# Reshaping a minibinder for a cobalamin biosynthesis enzyme

The target is the bifunctional adenosylcobalamin biosynthesis protein from Pseudomonadota: MTSSPRQILLALGGARSGKSDYAENAALAMANAGQPHGAPRPLYYLATGQAFDGEMEQRIARHQDRRSAQFQTIEEPLQLAEVIARREAQDVIMIDSIGTWITNHMMAGSALPRVIDDTLDALRLAKGSVVLVSDEIGMGIVPDNAMSREFRDHIGMMNQGVASIANTVAFMVAGLPMIMKSEDQS

The starting design is a 69-residue minibinder: MKKSTKKYGFFGYNHFDEMDDEEMKALMKELTEVESKEEFEELMKEMGINSDEDMDKLKKALSKYFLKQ

A model of the two together, with the target as the first chain:
Amino acid sequence: MTSSPRQILLALGGARSGKSDYAENAALAMANAGQPHGAPRPLYYLATGQAFDGEMEQRIARHQDRRSAQFQTIEEPLQLAEVIARREAQDVIMIDSIGTWITNHMMAGSALPRVIDDTLDALRLAKGSVVLVSDEIGMGIVPDNAMSREFRDHIGMMNQGVASIANTVAFMVAGLPMIMKSEDQS
Amino acid sequence: MKKSTKKYGFFGYNHFDEMDDEEMKALMKELTEVESKEEFEELMKEMGINSDEDMDKLKKALSKYFLKQ
């Protein structure tokens, strides 16, 4: 066995939970693991935002200018399945975030159950390591109206599917990881 | 003022396996609203979580609930 097993990690949490920082550090660790004399594994940051806002712009700049310079940024608001399928076995990709991706598809009028199924299929067949960031807002924080219920249903379905596939599920609370699933060695 | 503290005041220890799905959902919502380590520690104290063993029981209950959904 000459290569590390691929790893799939889901980081969940509220807006100020530290989930993005946790996911970033996990992706860096995966990319740098087992490589004391070799080049790090190719490491990608997939931004799902359609419209650049100040937070997204600063997050991208921070990755490029500081300790996160290893990340190669991909901007892809819709086609997660295609991006995942194109990763090679040595690749590591961080996807930030599932919530924004669901919103993008709702605004595009997509058939989200099919899009989710296709994306989960791609994740099951992924050759490389994948780290996914998701808001845990499908548990009832959003106002109760038709659009909010639709979003809640979709993100719940996606989170459940990802959690089923993932080796590790981390629920972040105030910077503290609560590991809810860790399957690599039981 | 924490409106939800009364939920845990009667059963502030070792009853996570007795919580129904709506109670677990409410707990996860409270956890997502925690903004500091101090708030987290207060919530754990209110729940009667005083040891690593208690924390492990909580984590297992949350994991079971989340993966069941």

The site is largely hydrophobic. Target strands supply Leu12, Phe171, Val173, Leu176, Met178 and Met180, with Ala163 on a neighboring helix and Met139 in a loop. Three binder helices lie against this surface.

Every structure and outcome here comes from prediction, and none has been measured. Each design is built on, and compared with, the best so far, called the reference. Substitutions are always in the binder.

## Met59 and Lys67

On helix 3, Lys59 rests on target Met178, and Leu67 on target Lys181. What happens with methionine in place of Lys59 and lysine in place of Leu67?

Predicted affinity decreases, and the starting design remains the reference. No reliable pose emerges. Lys67 might repel target Lys181, but the two substitutions cannot be separated.

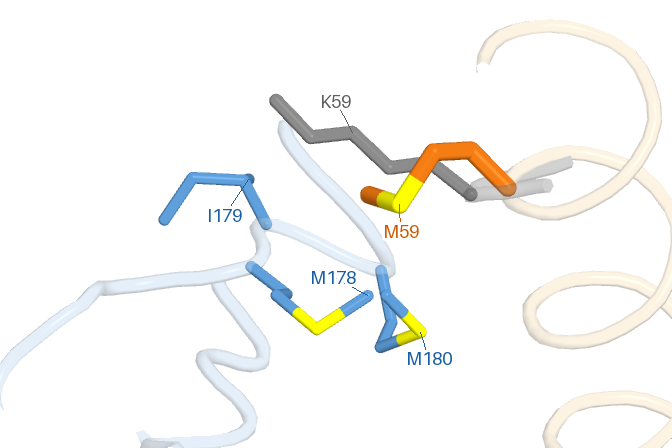
Methionine (orange) in place of Lys59 (gray), with target Met178, Ile179 and Met180 in blue. Dashes in these pictures mark polar contacts in a single prediction; some don't hold up in repeat predictions, and the text doesn't count them.

## Gln62 and Gln67

Leu62, also on helix 3, touches target Met178, while Leu67 meets target Lys181. How does the design fare with glutamine in place of each?

It is a far poorer predicted binder, with no dependable placement on the target, and is dropped. Polar amides probably cannot reproduce the hydrophobic packing of one or both leucines.

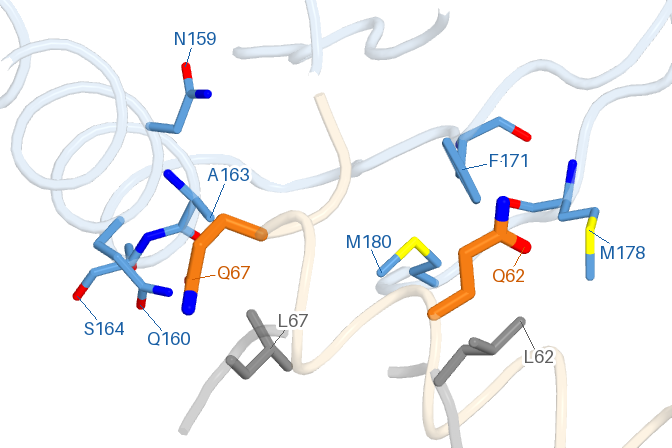
Glutamine in place of Leu62 and Leu67, overlaid on the earlier pose near target Ala163, Phe171, Met178 and Met180.

## Tyr58 and Asp66

Along helix 3, Leu58 contacts target Met178, and Phe66 sits among target Leu12, Met139, Ala163 and Met180. What about tyrosine in place of Leu58 and aspartate in place of Phe66?

The calculation strongly disfavors the pair, so the reference stands. The pose is uncertain. Burying a charge among nonpolar neighbors is a likely cost, though the bulkier Tyr58 may contribute.

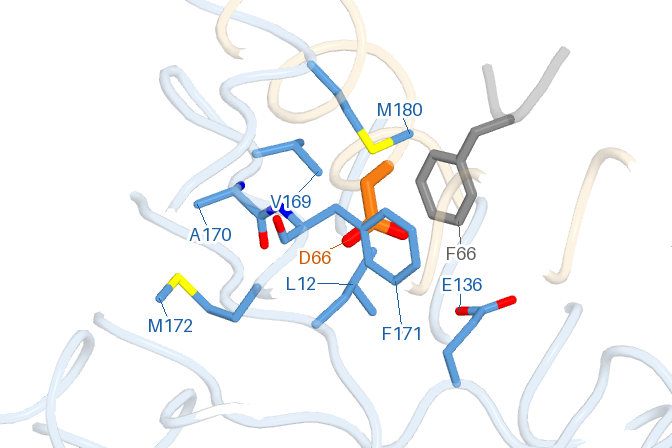
Aspartate in place of Phe66, overlaid on the earlier pose near target Leu12, Glu136, Phe171 and Met180.

## Met31 and Lys69

Leu31 on helix 1 lies against target Phe171 and Val173, and the terminal Gln69 grazes target Gln160. What follows from methionine in place of Leu31 and lysine in place of Gln69?

This design is inferior by the score and is set aside. Without a trustworthy pose, the contacts cannot say why.

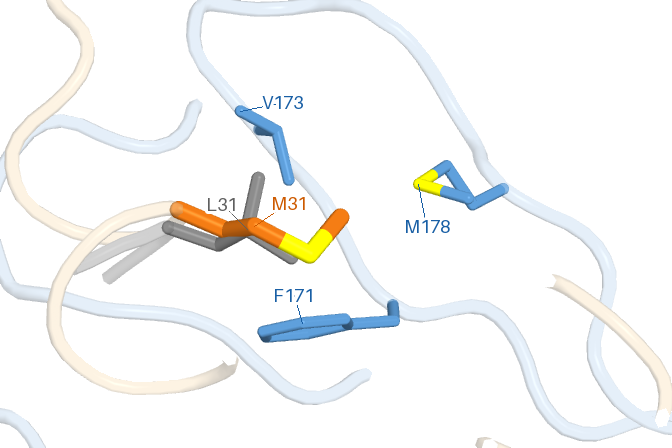
Methionine in place of Leu31, beside target Phe171, Val173 and Met178.

## Gln59

Lys59 leans on target Met178. What does glutamine in place of Lys59 do?

Predicted affinity increases, and this becomes the reference. Gln59 keeps the old contact, adds packing against target Ile179, and hydrogen bonds to that residue's backbone. An amide suits the exposed backbone of a strand, which plausibly explains the gain.

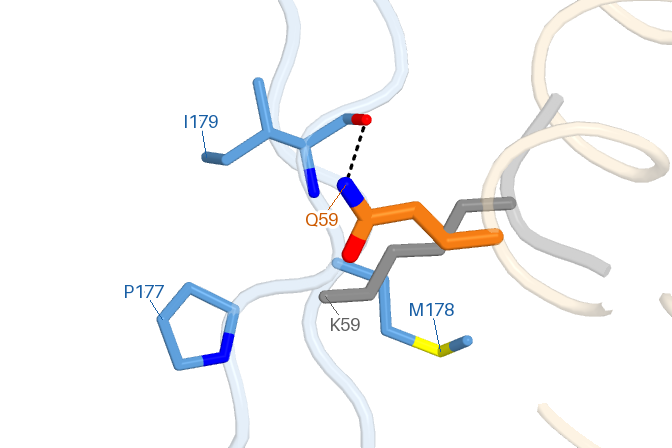
Glutamine in place of Lys59, with target Pro177, Met178 and Ile179.

## Trp35 and Trp37

Glu35, in a loop, brushes target Arg16, and Lys37 on helix 2 just reaches target Ala174. What comes of tryptophan in place of each?

Predicted affinity decreases sharply, and neither is kept. The binder has no well-defined pose. Two large rings may fit badly at the rim, or the lost charges may matter.

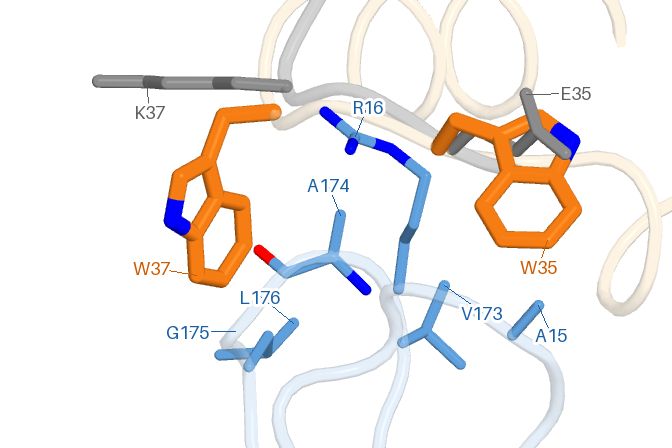
Tryptophan in place of Glu35 and Lys37, overlaid on the earlier pose near target Arg16, Val173 and Ala174.

## Gly63

Ser63 on helix 3 touches target Met180 and hydrogen bonds to its backbone. Which way does glycine in place of Ser63 move the prediction?

The calculation favors it, and Gly63 joins Gln59 in the reference. Glycine only skims target Met180, but binder Leu31 and Phe40 now reach target Met178, and Leu67 reaches target Ala163. Phe66 loses a contact with target Val169. Removing the side chain may let the helices settle more snugly, outweighing the lost hydrogen bond.

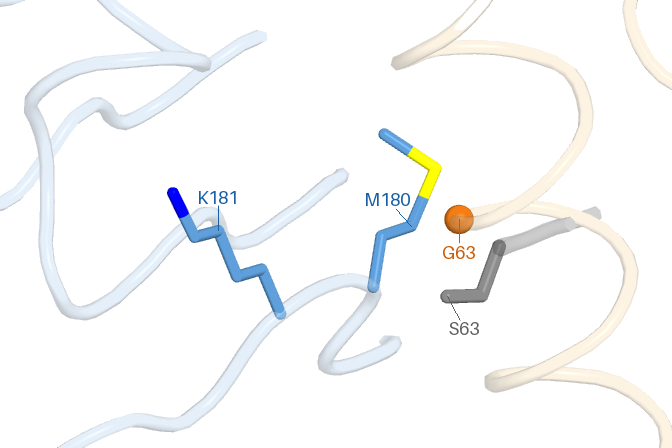
Glycine in place of Ser63, next to target Met180 and Lys181.

## Phe25

Lys25 on helix 1 lies against target Met139. How is phenylalanine in place of Lys25 received?

It is far inferior by the score and is discarded. With no credible pose, the cause is unclear, though a rigid ring may not fit where a flexible, charged chain does.

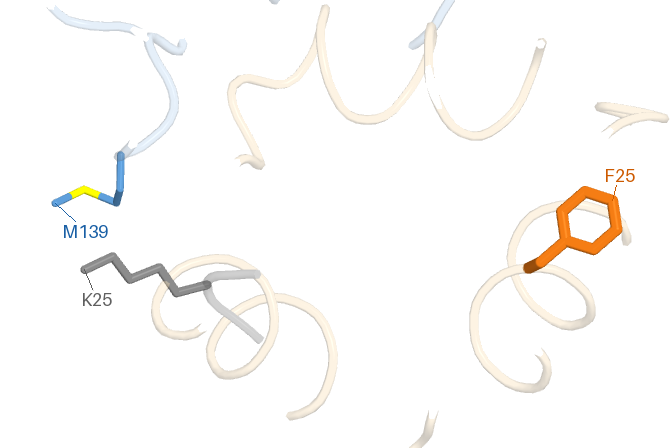
Phenylalanine in place of Lys25, overlaid on the earlier pose beside target Met139.

## Trp34 and Met62

The loop residue Val34 contacts target Val173, and Leu62 now touches target Met178 and Met180. What results from tryptophan in place of Val34 and methionine in place of Leu62?

The result is a much poorer predicted binder, leaving the reference unchanged. Trp34 only grazes target Val173 and Ala174, and Leu31 loses target Met178. Meanwhile Met62 adds target Phe171, binder Met55 reaches target Met178, and Phe66 gains a backbone hydrogen bond to target Gln160. The weakened packing casts suspicion on the bulky tryptophan, although it is not tested alone.

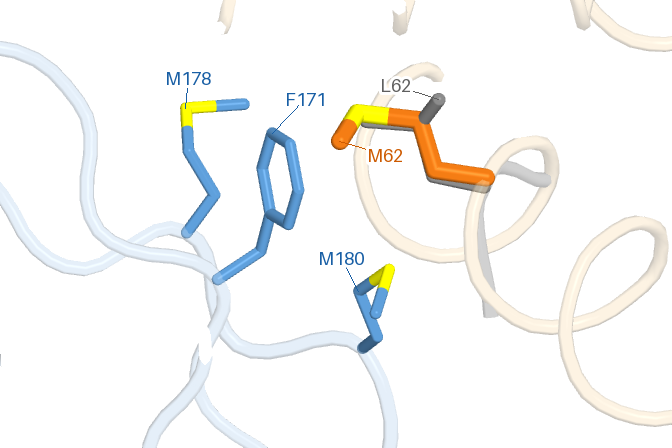
Methionine in place of Leu62, among target Phe171, Met178 and Met180.

## Phe62

Leu62 spans target Met178 and Met180. What should we expect from phenylalanine in place of Leu62?

Predicted affinity decreases, so leucine stays. The ring touches target Phe171 and Met180 but gives up Met178, suggesting that shape matters here as well as hydrophobicity.

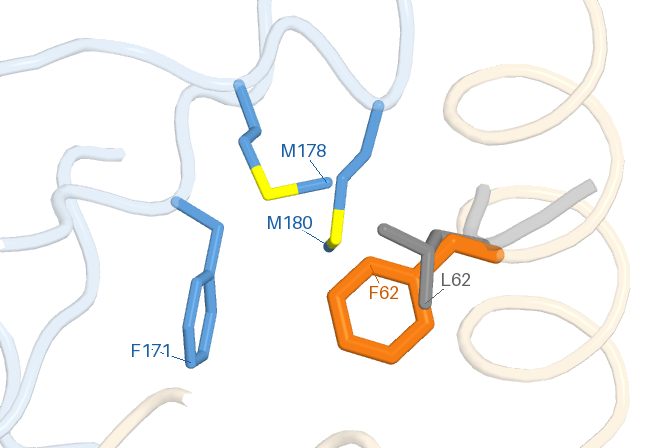
Phenylalanine in place of Leu62, with target Phe171, Met178 and Met180.

## Asp33 and Asp34

Glu33 on helix 1 has no consistent target contact, while Val34 rests on target Val173. What is the effect of aspartate in place of both?

The pair is heavily disfavored by the calculation and goes no further. No convincing pose is found. A carboxylate at 34 is probably a poor partner for the target's valine, though Asp33 could also weaken its helix.

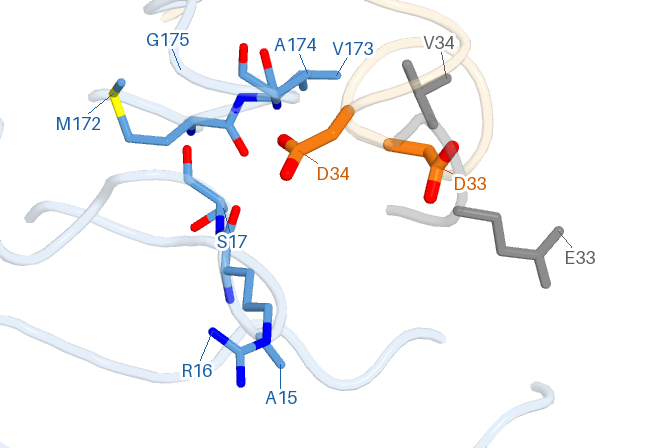
Aspartate in place of Glu33 and Val34, overlaid on the earlier pose near target Arg16, Val173 and Ala174.

## Lys59 and Phe67

Gln59 contacts target Met178 and hydrogen bonds to Ile179, and Leu67 touches target Ala163 and Lys181. How do lysine in place of Gln59 and phenylalanine in place of Leu67 compare?

By the score they are far inferior, and the reference holds. Phe67 keeps the same partners and Phe66 gains a backbone hydrogen bond to target Gln160, but Lys59 loses target Ile179 entirely. Leu31 also parts from target Met178, and Leu62 from target Met180. Undoing the earlier glutamine gain probably explains some of this, and the larger ring may shift the helix.

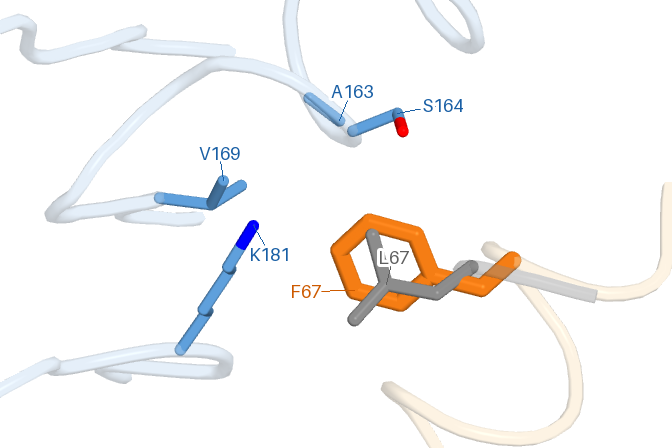
Phenylalanine in place of Leu67, near target Ala163, Ser164, Val169 and Lys181.

## Ala7 and Met43

Neither Lys7, in a loop, nor Leu43, on helix 2, touches the target steadily. What happens with alanine in place of Lys7 and methionine in place of Leu43?

This is a better predicted binder, and both substitutions enter the reference. Neither new residue makes a lasting target contact, though Phe66 gains a backbone hydrogen bond to target Gln160. The effect is presumably indirect and cannot be assigned to either one.

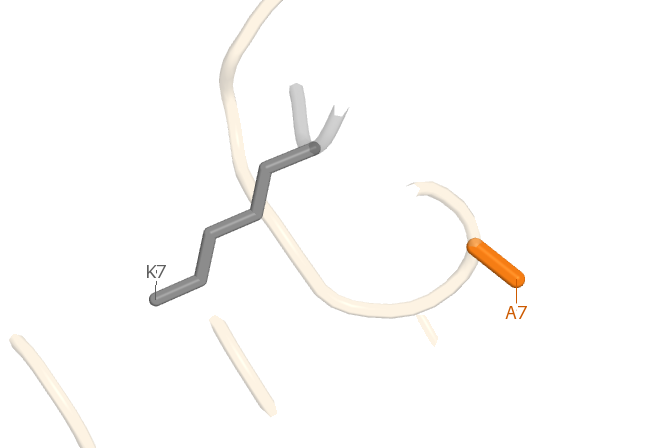
Alanine in place of Lys7, with the old binder overlaid on the new pose and no target residue close enough to draw.

## Met59

Gln59 lies along target Met178 and Ile179, hydrogen bonding to the latter's backbone. Where does methionine in place of Gln59 leave us?

The calculation disfavors it, and glutamine is retained. Met59 touches both neighbors but lacks the hydrogen bond, and Phe66 loses its backbone bond to target Gln160. With lysine and methionine both trailing glutamine, the amide's bond looks like the useful feature.

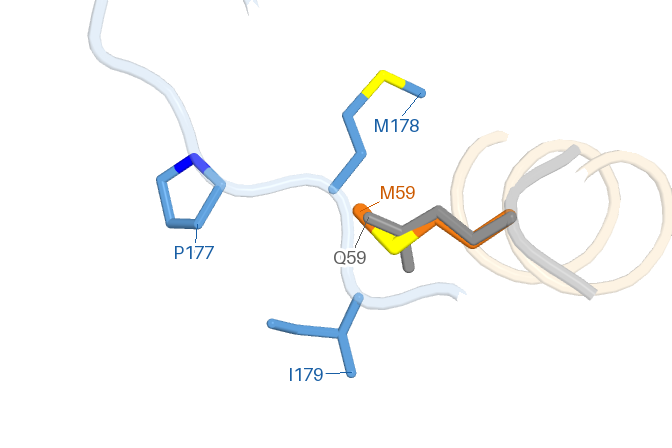
Methionine in place of Gln59, alongside target Pro177, Met178 and Ile179.

## Asn15 and Tyr66

The binder's loop residue His15 has no stable target contact. Phe66 nestles against target Leu12, Ala163 and Met180, with a backbone hydrogen bond to Gln160. What do asparagine in place of His15 and tyrosine in place of Phe66 bring?

Predicted affinity is about the same, and the reference is kept. Tyr66 preserves those contacts, adds packing against target Gln160 and hydrogen bonds to target Glu136, while Asn15 finds no steady partner. The new bond may only repay the cost of taking polar groups out of water.

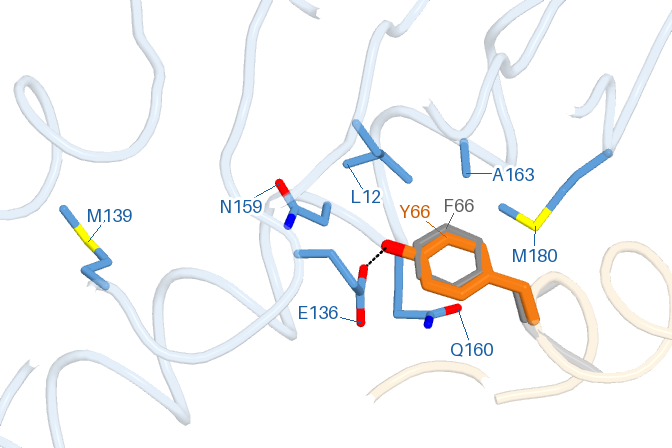
Tyrosine in place of Phe66, among target Leu12, Glu136, Gln160, Ala163 and Met180.

## Asn67

Leu67 sits against target Ala163 and Lys181. How does asparagine in place of Leu67 perform?

Predicted affinity decreases steeply, and leucine remains. Asn67 merely brushes target Met180 and Lys181. Elsewhere, Met28 loses target Met180, Leu31 loses target Met178, and Phe66 loses its backbone bond to target Gln160. The leucine seems to help seat the whole binder, which fits the earlier losses in designs carrying Lys67 or Gln67.

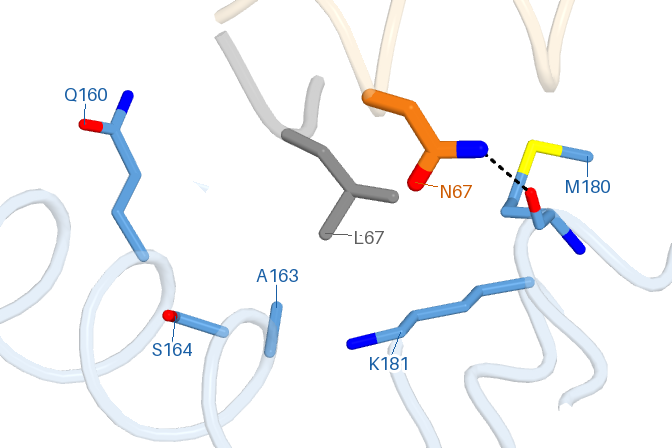
Asparagine in place of Leu67, near target Gln160, Ala163, Met180 and Lys181.

## Met62 and Tyr66

Leu62 contacts target Met178 and Met180, and Phe66 contacts target Leu12, Gln160, Ala163 and Met180. What if we combine methionine in place of Leu62 with tyrosine in place of Phe66?

The combination is superior by the score and becomes the reference. Met62 reaches target Phe171 while holding both methionines, which Phe62 did not manage. Tyr66 packs against all four old partners and hydrogen bonds to target Glu136, though the backbone bond to target Gln160 is gone. Since tyrosine changed little alongside Asn15, the flexible methionine may supply the gain, but neither substitution is tested alone and they may cooperate.

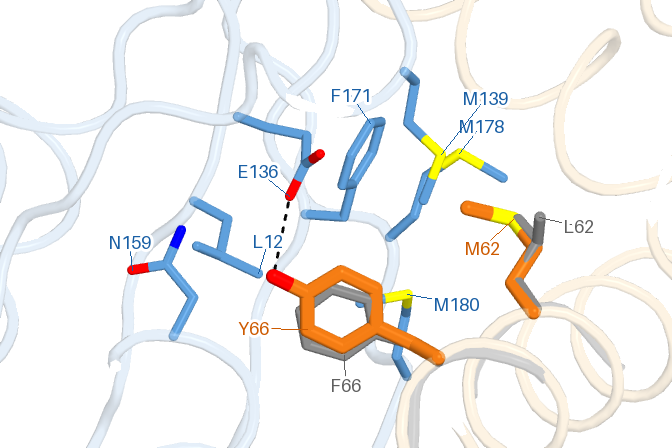
Methionine in place of Leu62 and tyrosine in place of Phe66, with target Leu12, Glu136, Phe171, Met178 and Met180.

## Leu11 and Asp30

Binder Phe11, in a loop, and Glu30, on helix 1, both lack persistent target contacts. What comes of leucine in place of Phe11 and aspartate in place of Glu30?

The calculation finds little difference, and neither is adopted. The new residues likewise stay out of steady contact, which is consistent with that result.

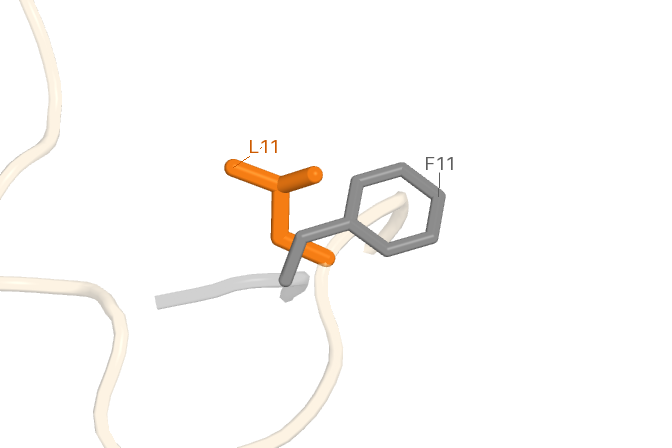
Leucine in place of Phe11, with no target residue close enough to draw.

## What this target wants from a binder

The best design overall carries Ala7, Met43, Gln59, Met62, Gly63 and Tyr66. It is a far better predicted binder than the start, and its interface is modelled with confidence.

Its sequence is: MKKSTKAYGFFGYNHFDEMDDEEMKALMKELTEVESKEEFEEMMKEMGINSDEDMDKLQKAMGKYYLKQ

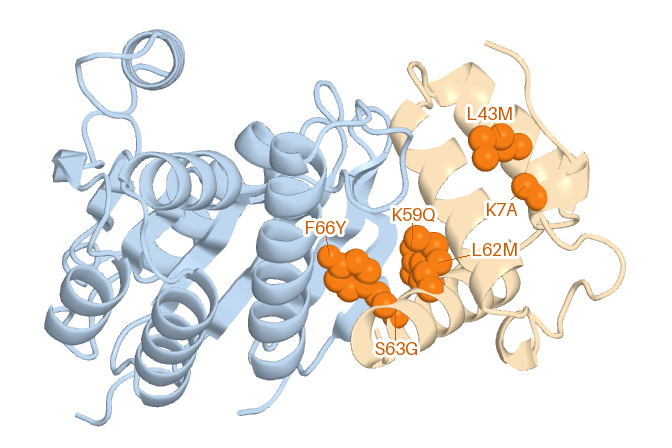
The whole final complex, with the target pale blue, the binder pale orange and the side chains that differ from the start as orange spheres.

The predictions favor a closely fitted hydrophobic face over target Phe171, Val173, Met178 and Met180. Binder Met28, Leu31, Thr32, Val34, Phe40 and Leu58 supply much of it, although none is varied alone.

On helix 3, they favor glutamine at 59 to bond with the backbone of target Ile179, glycine over serine at 63, and leucine at 67 against target Ala163. They also favor, as a pair, a flexible methionine at 62 bridging target Phe171, Met178 and Met180, and a tyrosine at 66 that keeps the aromatic packing while reaching target Glu136. Ala7 and Met43 help together from outside the interface, for unclear reasons.

The predictions argue against phenylalanine at 25 or 62, lysine or methionine at 59, and asparagine at 67. On the weaker evidence of paired substitutions, they also discourage aspartate at 34 or 66, glutamine at 62, and tryptophans around the loop between helices 1 and 2. At this site they reward nonpolar side chains that fit, with polar groups placed where the target offers a partner.